# Side-chain choices in a minibinder for a WYL domain-containing protein

A tryptophan on a β-strand is the landmark of this site on a WYL domain-containing protein from Eubacteriales. Its strand also carries an aspartate, a lysine and two isoleucines, and beside it lies a helical surface of mixed hydrophobic and charged residues.

Target sequence: MEKLGKKRRDISFRSEKNQKVVCVHSREAREYARILELDENVLSYEACQSLDRERYQFVSTVDIRKDYFDVEWATDFVLHFADGSIGIREIVTEAMLSKRANVEKLEFSRRYWSSSESVKDWKIVIMEKGA

Starting binder, a helical protein of 75 residues: QMSEKVKKLFNEAQDLSFKKALSGGKPGKVFKAFYKVVDAVVEEYSDKNSKLSPEEKEKKLLRIIRKAMEELEKQ

Modelled complex:
């Protein structure tokens, strides 16, 4: 989960599955993209997919700070599976899971995507911190 | 790959983990420990070198997820 409009490091690479340049903003996301390129079940994927703010009204506010509902968030990866379904992946390190703010962002994403009928699964992906 | 029973129980466990992490517990240690154990076992279920039958894998995964949920409830 990323905040859009924040100045951040761009890491661009050629995606064979998407047949275009894909941009991510962390070494952890870049390494996960390498895994996606080799995953037989993944046809294609979007990185840094902007969330629709019109849908925020359907996200429960319980235990999530209110100012998160004024932020333009992006999901780290949206996967398109061979069977036509969609998977959601939010990239984290172990250290991020120690902080309530990051758990709230993850729960926001989970609630946001829970109303989407095409989403087959939603997962946290723990990646090793880049050197 | 995973049976529907395992998928359903995993989703219930995930719901519980967020509920416990956000309702007043310390989200870092318990939440992190839960995901590391469950993710490792789910990957073992996908291990093509395993000598367990699909049924034995299912029972093992269900038992481990249920045990992890019991530990979450103790918070």
């Amino acid at each position: 989960m990323e905040k859009l409009g924040k100045k951040r490091r761009d890491i661009s690479f050629r995606s064979e599955k998407n047949q275009k340049v894909v941009c991510v903003h962390s070494r952890e996301a870049r390494e996960y993209a390498r895994i996606l390129e080799l995953d037989e079940n993944v046809l294609s994927y979007e990185a840094c997919q902007s969330l629709d703010r019109e849908r925020y009204q359907f996200v429960s506010t319980v235990d999530i700070r209110k100012d998160y509902f004024d932020v333009e968030w992006a999901t780290d990866f949206v996967l398109h599976f061979a069977d036509g379904s969609i998977g959601i992946r939010e990239i984290v390190t172990e250290a991020m899971l120690s902080k309530r703010a990051n758990v709230e962002k993850l729960e926001f994403s989970r609630r946001y995507w829970s109303s989407s009928e095409s989403v087959k699964d939603w997962k946290i992906v723990i990646m090793e911190k880049g050197a | 790959q995973m049976s529907e029973k395992v998928k359903k129980l995993f989703n219930e466990a995930q719901d519980l983990s967020f509920k416990k992490a956000l309702s007043g517990g310390k989200p870092g240690k318990v939440f992190k420990a839960f995901y590391k154990v469950v993710d490792a076992v789910v990957e073992e279920y996908s291990d093509k070198n395993s000598k367990l039958s699909p049924e034995e894998k299912e029972k093992k995964l269900l038992r481990i997820i249920r045990k992890a949920m019991e530990e979450l409830e103790k918070q």

At the start, the binder's first helix lays Phe18 and Leu22 against target residues including Val103 and Glu107, while its second helix contributes Phe31 and Tyr35. Each variant makes one substitution in the template, the best binder so far, and is compared with it. All structures and changes in binding are computed predictions, and none has been checked by experiment.

## 1. Gln1 to Tyr

Changing Gln1 to Tyr has a neutral predicted effect, and the template stays. In the binder's N-terminal loop, either side chain only grazes target Asn41, so the ring has little to work with.

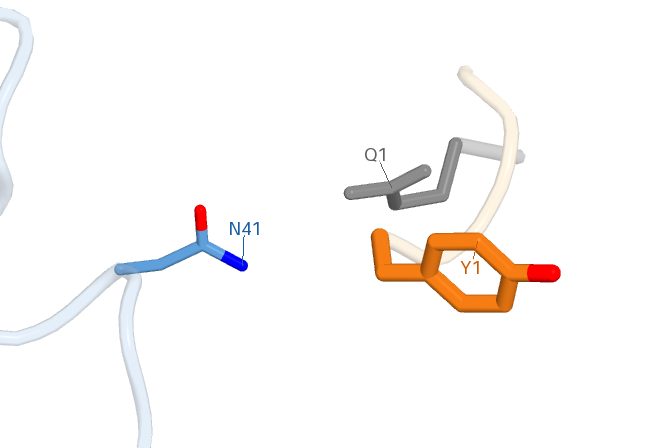
Gln1 to Tyr near target Asn41, with the old side chain gray, the new one orange and the target blue. Here and below, any dashes link polar atoms that lie close in one sampled model; the text goes by what most predictions agree on, which may be fewer bonds.

## 2. Gln14 to Leu

For Gln14 to Leu, the predicted effect is strongly negative, so Gln stays. From the first helix, it rests against target Arg110 and Trp122. The Leu variant cannot be placed reliably on the target, leaving no new contacts to compare, but the polar amide may supply something a hydrocarbon cannot.

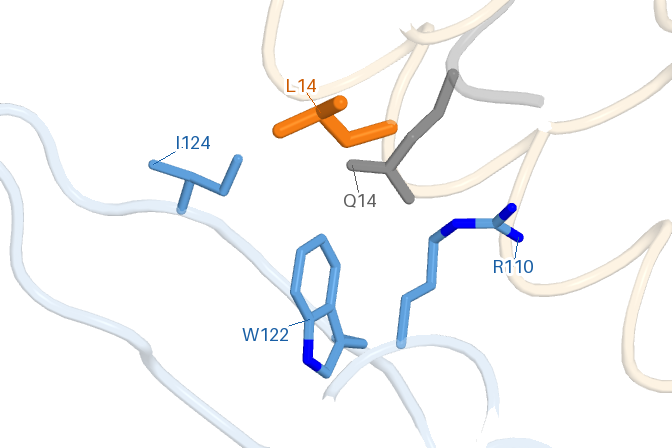
Gln14 to Leu, with target Arg110, Trp122 and Ile124.

## 3. Phe10 to Tyr

Phe10 to Tyr has a strongly positive predicted effect and gives a new template. Phe made no lasting target contact from this first-helix position, whereas Tyr lies against target Lys123. The added hydroxyl may suit the ring to a lysine, which has a hydrocarbon stem and a charged tip.

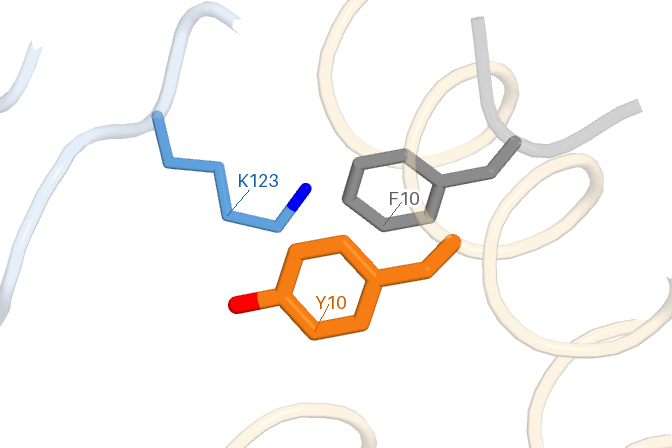
Phe10 to Tyr beside target Lys123.

## 4. Asn11 to Tyr

With Asn11 to Tyr, the predicted effect is strongly negative, and Asn is retained. This first-helix Asn hydrogen-bonds to target Lys123. Tyr bonds to target Asp121 instead and leans on both residues. The lost bond or the added bulk may cost more than the new contacts return.

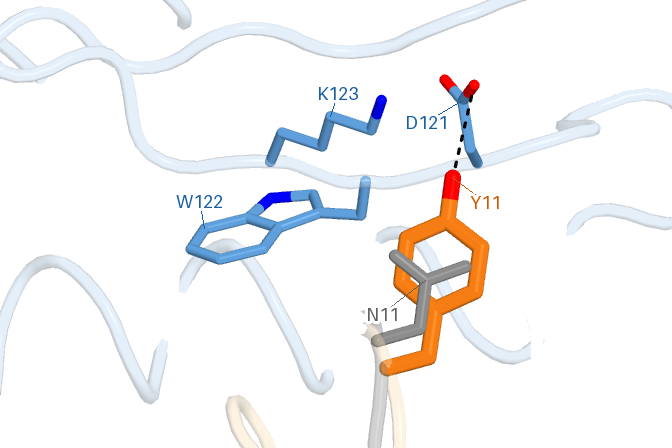
Asn11 to Tyr, with target Asp121, Trp122 and Lys123.

## 5. Lys7 to Asp

The predicted effect of Lys7 to Asp is positive, and it joins the template. Lys, on the first helix, had no stable target partner, while Asp forms a salt bridge with target Lys123. That attraction apparently outweighs the like charge of nearby target Asp121. Elsewhere, binder Tyr35 gains contact with target Leu97, and binder Phe31 loses target Ile124.

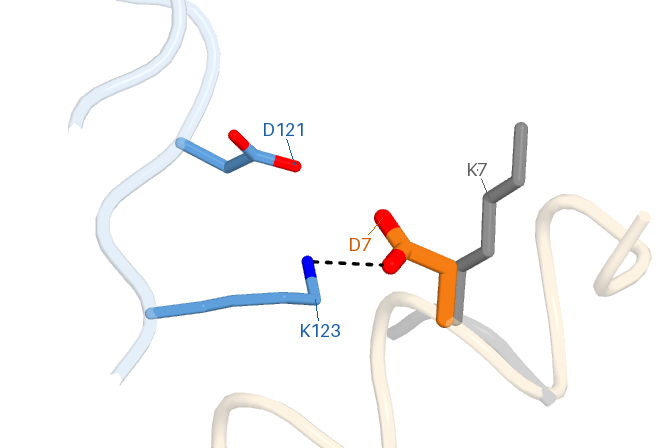
Lys7 to Asp, with target Asp121 and Lys123.

## 6. Val38 to Gln

Replacing Val38 with Gln has a positive predicted effect and is carried forward. From the second helix, Val hardly reaches target Ile126. The longer Gln lies against it and hydrogen-bonds to its backbone, plausibly satisfying an exposed polar group of the strand. Binder Phe31 also regains target Ile124, although binder Leu22 loses target Glu104 and binder Pro27 loses target Arg100 and Val103.

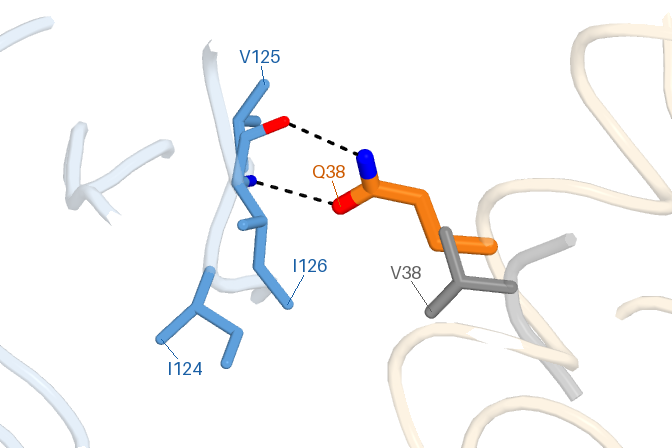
Val38 to Gln, with target Ile124, Val125 and Ile126.

## 7. Tyr35 to Met

Tyr35 to Met is predicted to be neutral and is not adopted. Both side chains reach from the second helix to target Glu94 and Ile126, suggesting that this contact needs no aromatic ring.

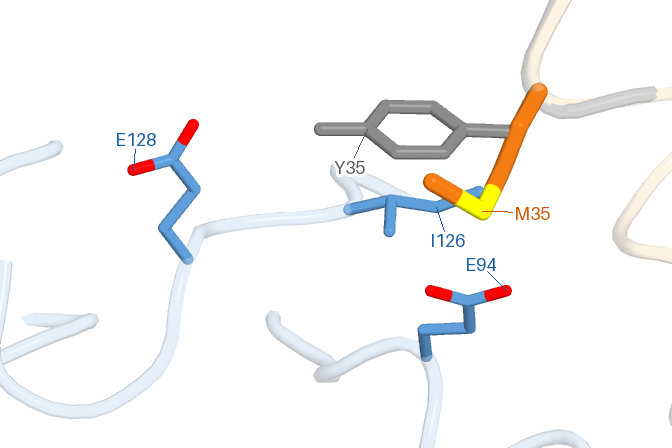
Tyr35 to Met, with target Glu94, Ile126 and Glu128.

## 8. Asp39 to Lys

Swapping Asp39 for Lys leaves predicted binding about the same, so the template stands. Neither charge finds a lasting target partner from this second-helix position. Binder Ala21 and Pro27 pick up target Arg100, and binder Leu22 picks up target Glu104, without evident benefit.

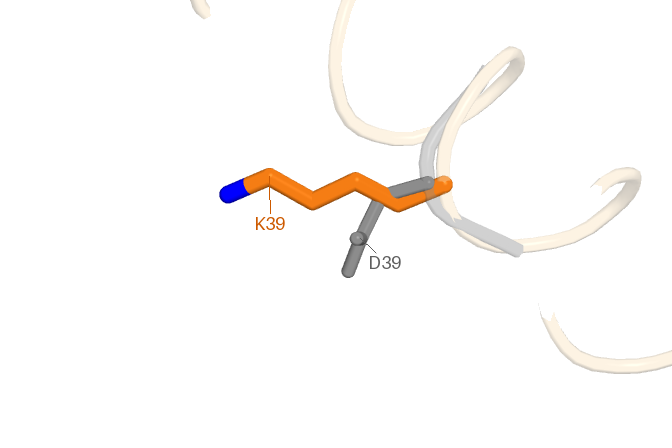
Asp39 to Lys, with no target residue near enough to draw.

## 9. Tyr35 to Lys

For Tyr35 to Lys, the predicted effect is neutral, and Tyr remains. Lys preserves the contacts with target Glu94 and Ile126 and adds a salt bridge to target Glu128, while binder Ala21 and Pro27 gain target Arg100. Pairing charges means shedding some of their water, which may cancel the gain.

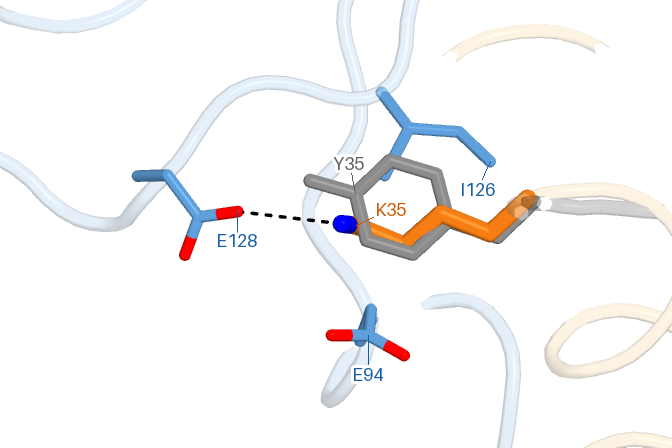
Tyr35 to Lys, with target Glu94, Ile126 and Glu128.

## 10. Tyr35 to Leu

Tyr35 to Leu makes little predicted difference and is set aside. Leu meets target Glu94 and Ile126 just as Tyr does, so a smaller aliphatic surface seems sufficient.

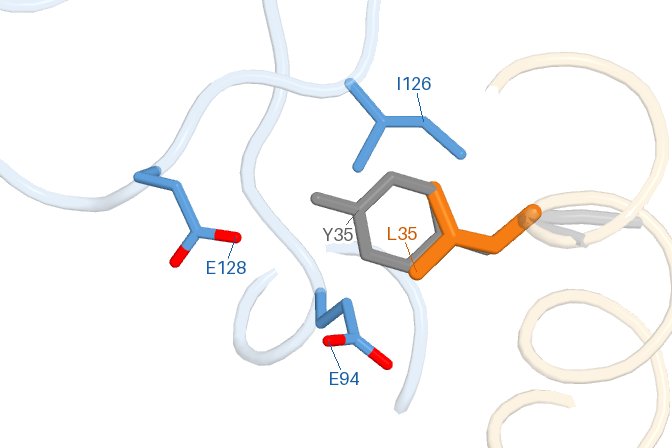
Tyr35 to Leu, with target Glu94, Ile126 and Glu128.

## 11. Tyr35 to Asn

The predicted effect of Tyr35 to Asn is neutral, leaving the template as it is. Asn still touches target Ile126 and trades packing against target Glu94 for a hydrogen bond, while binder Leu22 gains target Glu104. Position 35 appears to accept quite different chemistries despite lying in the interface.

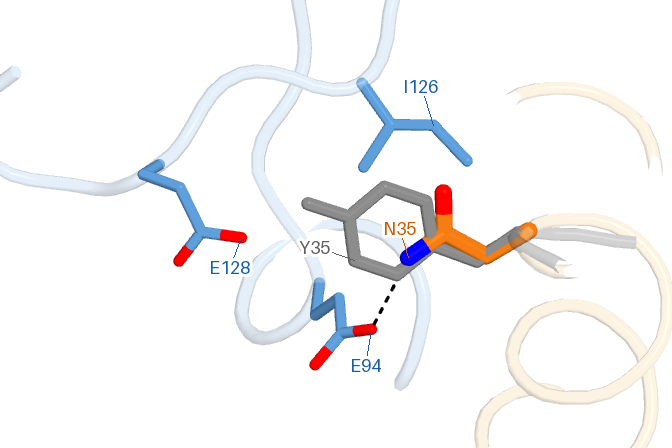
Tyr35 to Asn, with target Glu94, Ile126 and Glu128.

## 12. Phe31 to Leu

Changing Phe31 to Leu has a strongly negative predicted effect, so Phe stays. From the second helix, its ring spans target Leu97, Val103 and Ile124, but Leu reaches only the first two.

The first helix changes its contacts too. Binder Asp7 and Tyr10 leave target Lys123, binder Gln14 and Phe18 meet target Arg110, and binder Leu22 meets target Asp63. The ring may therefore help hold the binder against the strand.

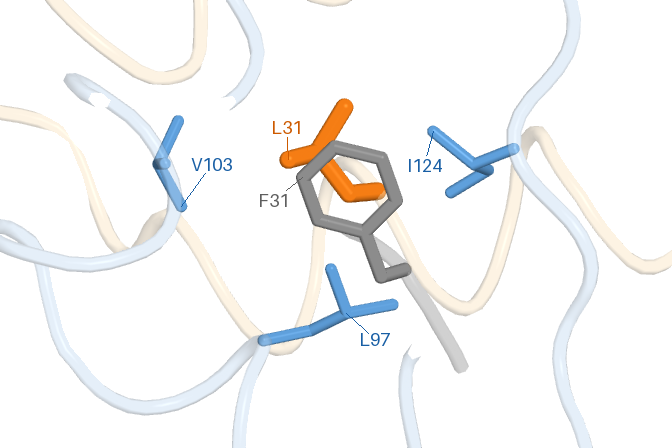
Phe31 to Leu, with target Leu97, Val103 and Ile124.

## 13. Leu72 to Ile

Leu72 to Ile is neutral in the prediction and is not kept. Neither isomer engages the target steadily from the third helix, and an added contact between binder Leu22 and target Glu104 brings no apparent advantage.

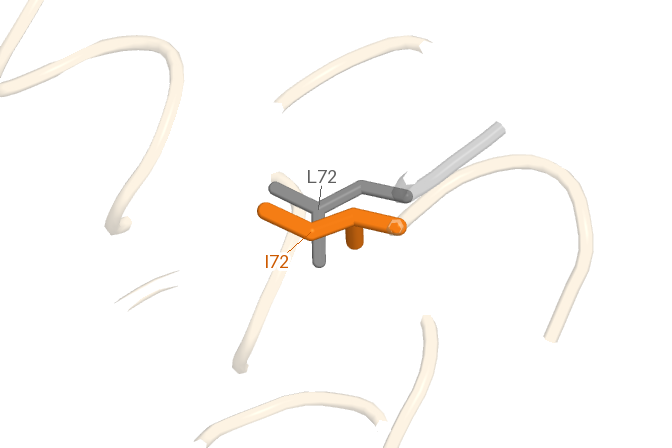
Leu72 to Ile, with no target residue near enough to draw.

## 14. Phe31 to Met

With Phe31 to Met, the predicted effect is negative, and the template is unchanged. Met keeps target Leu97 and Val103 but misses Ile124, and the first-helix contacts rearrange as they did with Leu. Flexibility might account for the milder penalty, but the contacts do not distinguish the two variants.

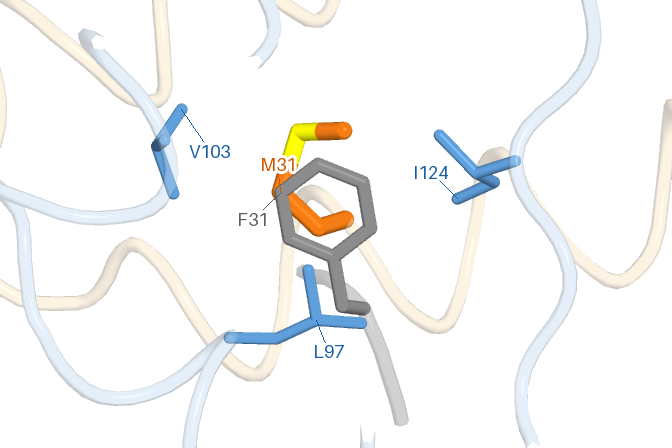
Phe31 to Met, with target Leu97, Val103 and Ile124.

## 15. Phe31 to Asn

Phe31 to Asn has a strongly negative predicted effect and is dropped. Where Phe touched target Leu97, Val103 and Ile124, Asn holds no lasting contact. It is probably too short and too polar for this hydrophobic patch.

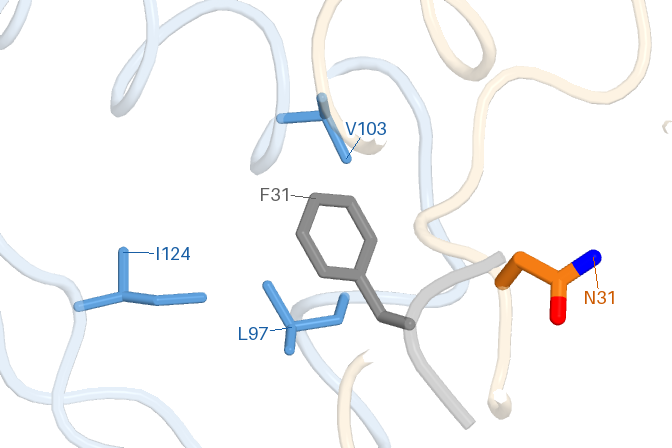
Phe31 to Asn, with target Leu97, Val103 and Ile124.

## 16. Pro27 to Ile

Replacing Pro27 with Ile has no appreciable predicted effect, so Pro remains. In the second helix, Pro sits against target Ser98. Ile keeps that contact and extends to target Arg100, but the extra surface seems to add little.

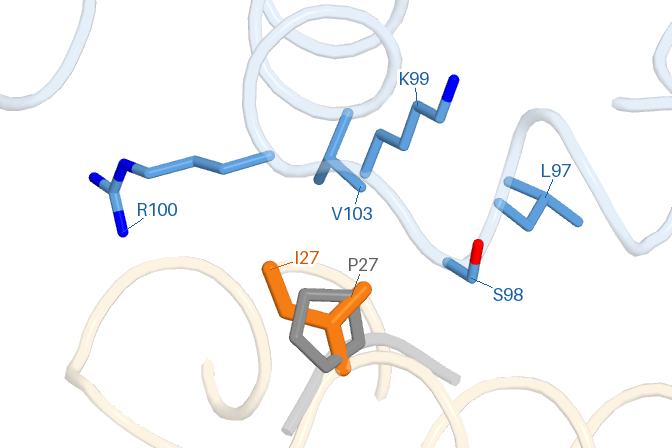
Pro27 to Ile, with target Leu97, Ser98, Lys99, Arg100 and Val103.

## 17. Asp15 to Glu

For Asp15 to Glu, the predicted effect is neutral, and Asp is retained. This first-helix Asp forms a salt bridge with target Arg110, which the longer Glu only brushes. The bridge thus appears to contribute little.

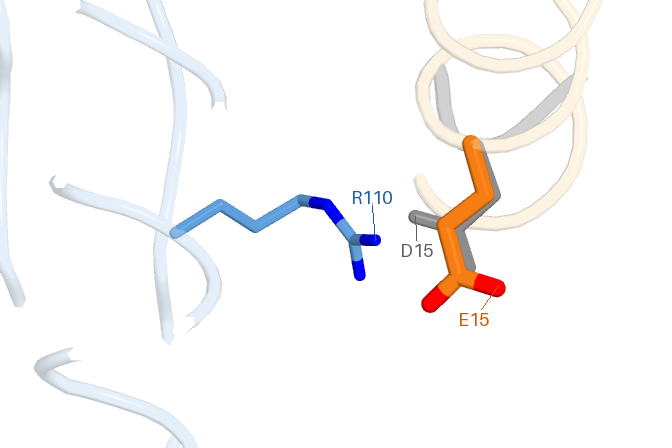
Asp15 to Glu beside target Arg110.

## 18. Gln14 to Trp

The predicted effect of Gln14 to Trp is strongly negative, so Gln stays. In the current template, Gln rests on target Trp122 and hydrogen-bonds to the backbone of Trp122 and Ile124. Trp gives up those bonds, touching target Leu106, Arg110, Trp122 and Ile124 and bonding to Glu107.

The binder shifts: its Asn11 loses target Lys123, its Phe18 loses target Leu106 and Trp122, and its Asp15 approaches the like charge of target Glu107. Together with the Leu variant at this position, this suggests that hydrophobic surface cannot replace the amide's backbone bonds.

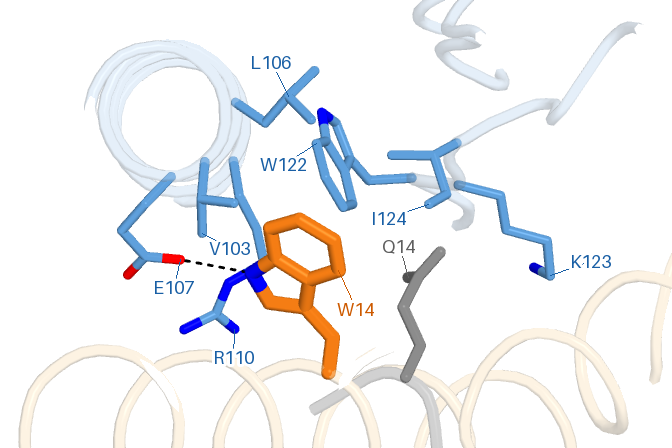
Gln14 to Trp, with target residues including Leu106, Glu107, Arg110, Trp122 and Ile124.

## The resulting design

The best design combines Lys7 to Asp, Phe10 to Tyr and Val38 to Gln. Their predicted effect relative to the start is strongly positive, and the interface is modelled with confidence.

Final sequence: QMSEKVDKLYNEAQDLSFKKALSGGKPGKVFKAFYKVQDAVVEEYSDKNSKLSPEEKEKKLLRIIRKAMEELEKQ

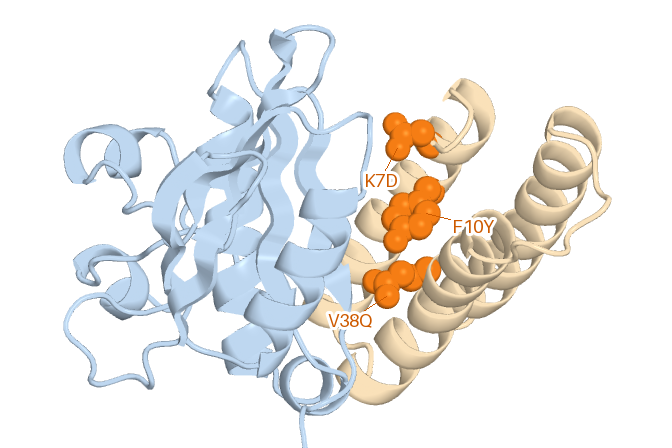
The final complex, with the target pale blue, the binder pale orange and the side chains that differ from the start as orange spheres.

## What this target wants from a binder

The predictions favor polar partners along the target strand from Asp121 to Ile126. Binder Gln14 and Gln38 offer amides to its backbone, while binder Asp7, Tyr10 and Asn11 meet target Lys123 with a negative charge, a hydroxyl-bearing ring and a compact hydrogen-bonding group.

They also favor Phe at binder position 31, where its ring spans target Leu97, Val103 and Ile124. Binder Phe18 and Leu22 add hydrophobic packing in the model, though neither was varied. Binder position 35 tolerates diverse side chains, and the single substitutions at 1, 15, 27, 39 and 72 change little.

The predictions argue against smaller or polar replacements for binder Phe31, hydrophobic replacements for Gln14 and a bulky ring in place of Asn11. Above all, they favor preserving the contacts with the target strand over collecting extra ones elsewhere.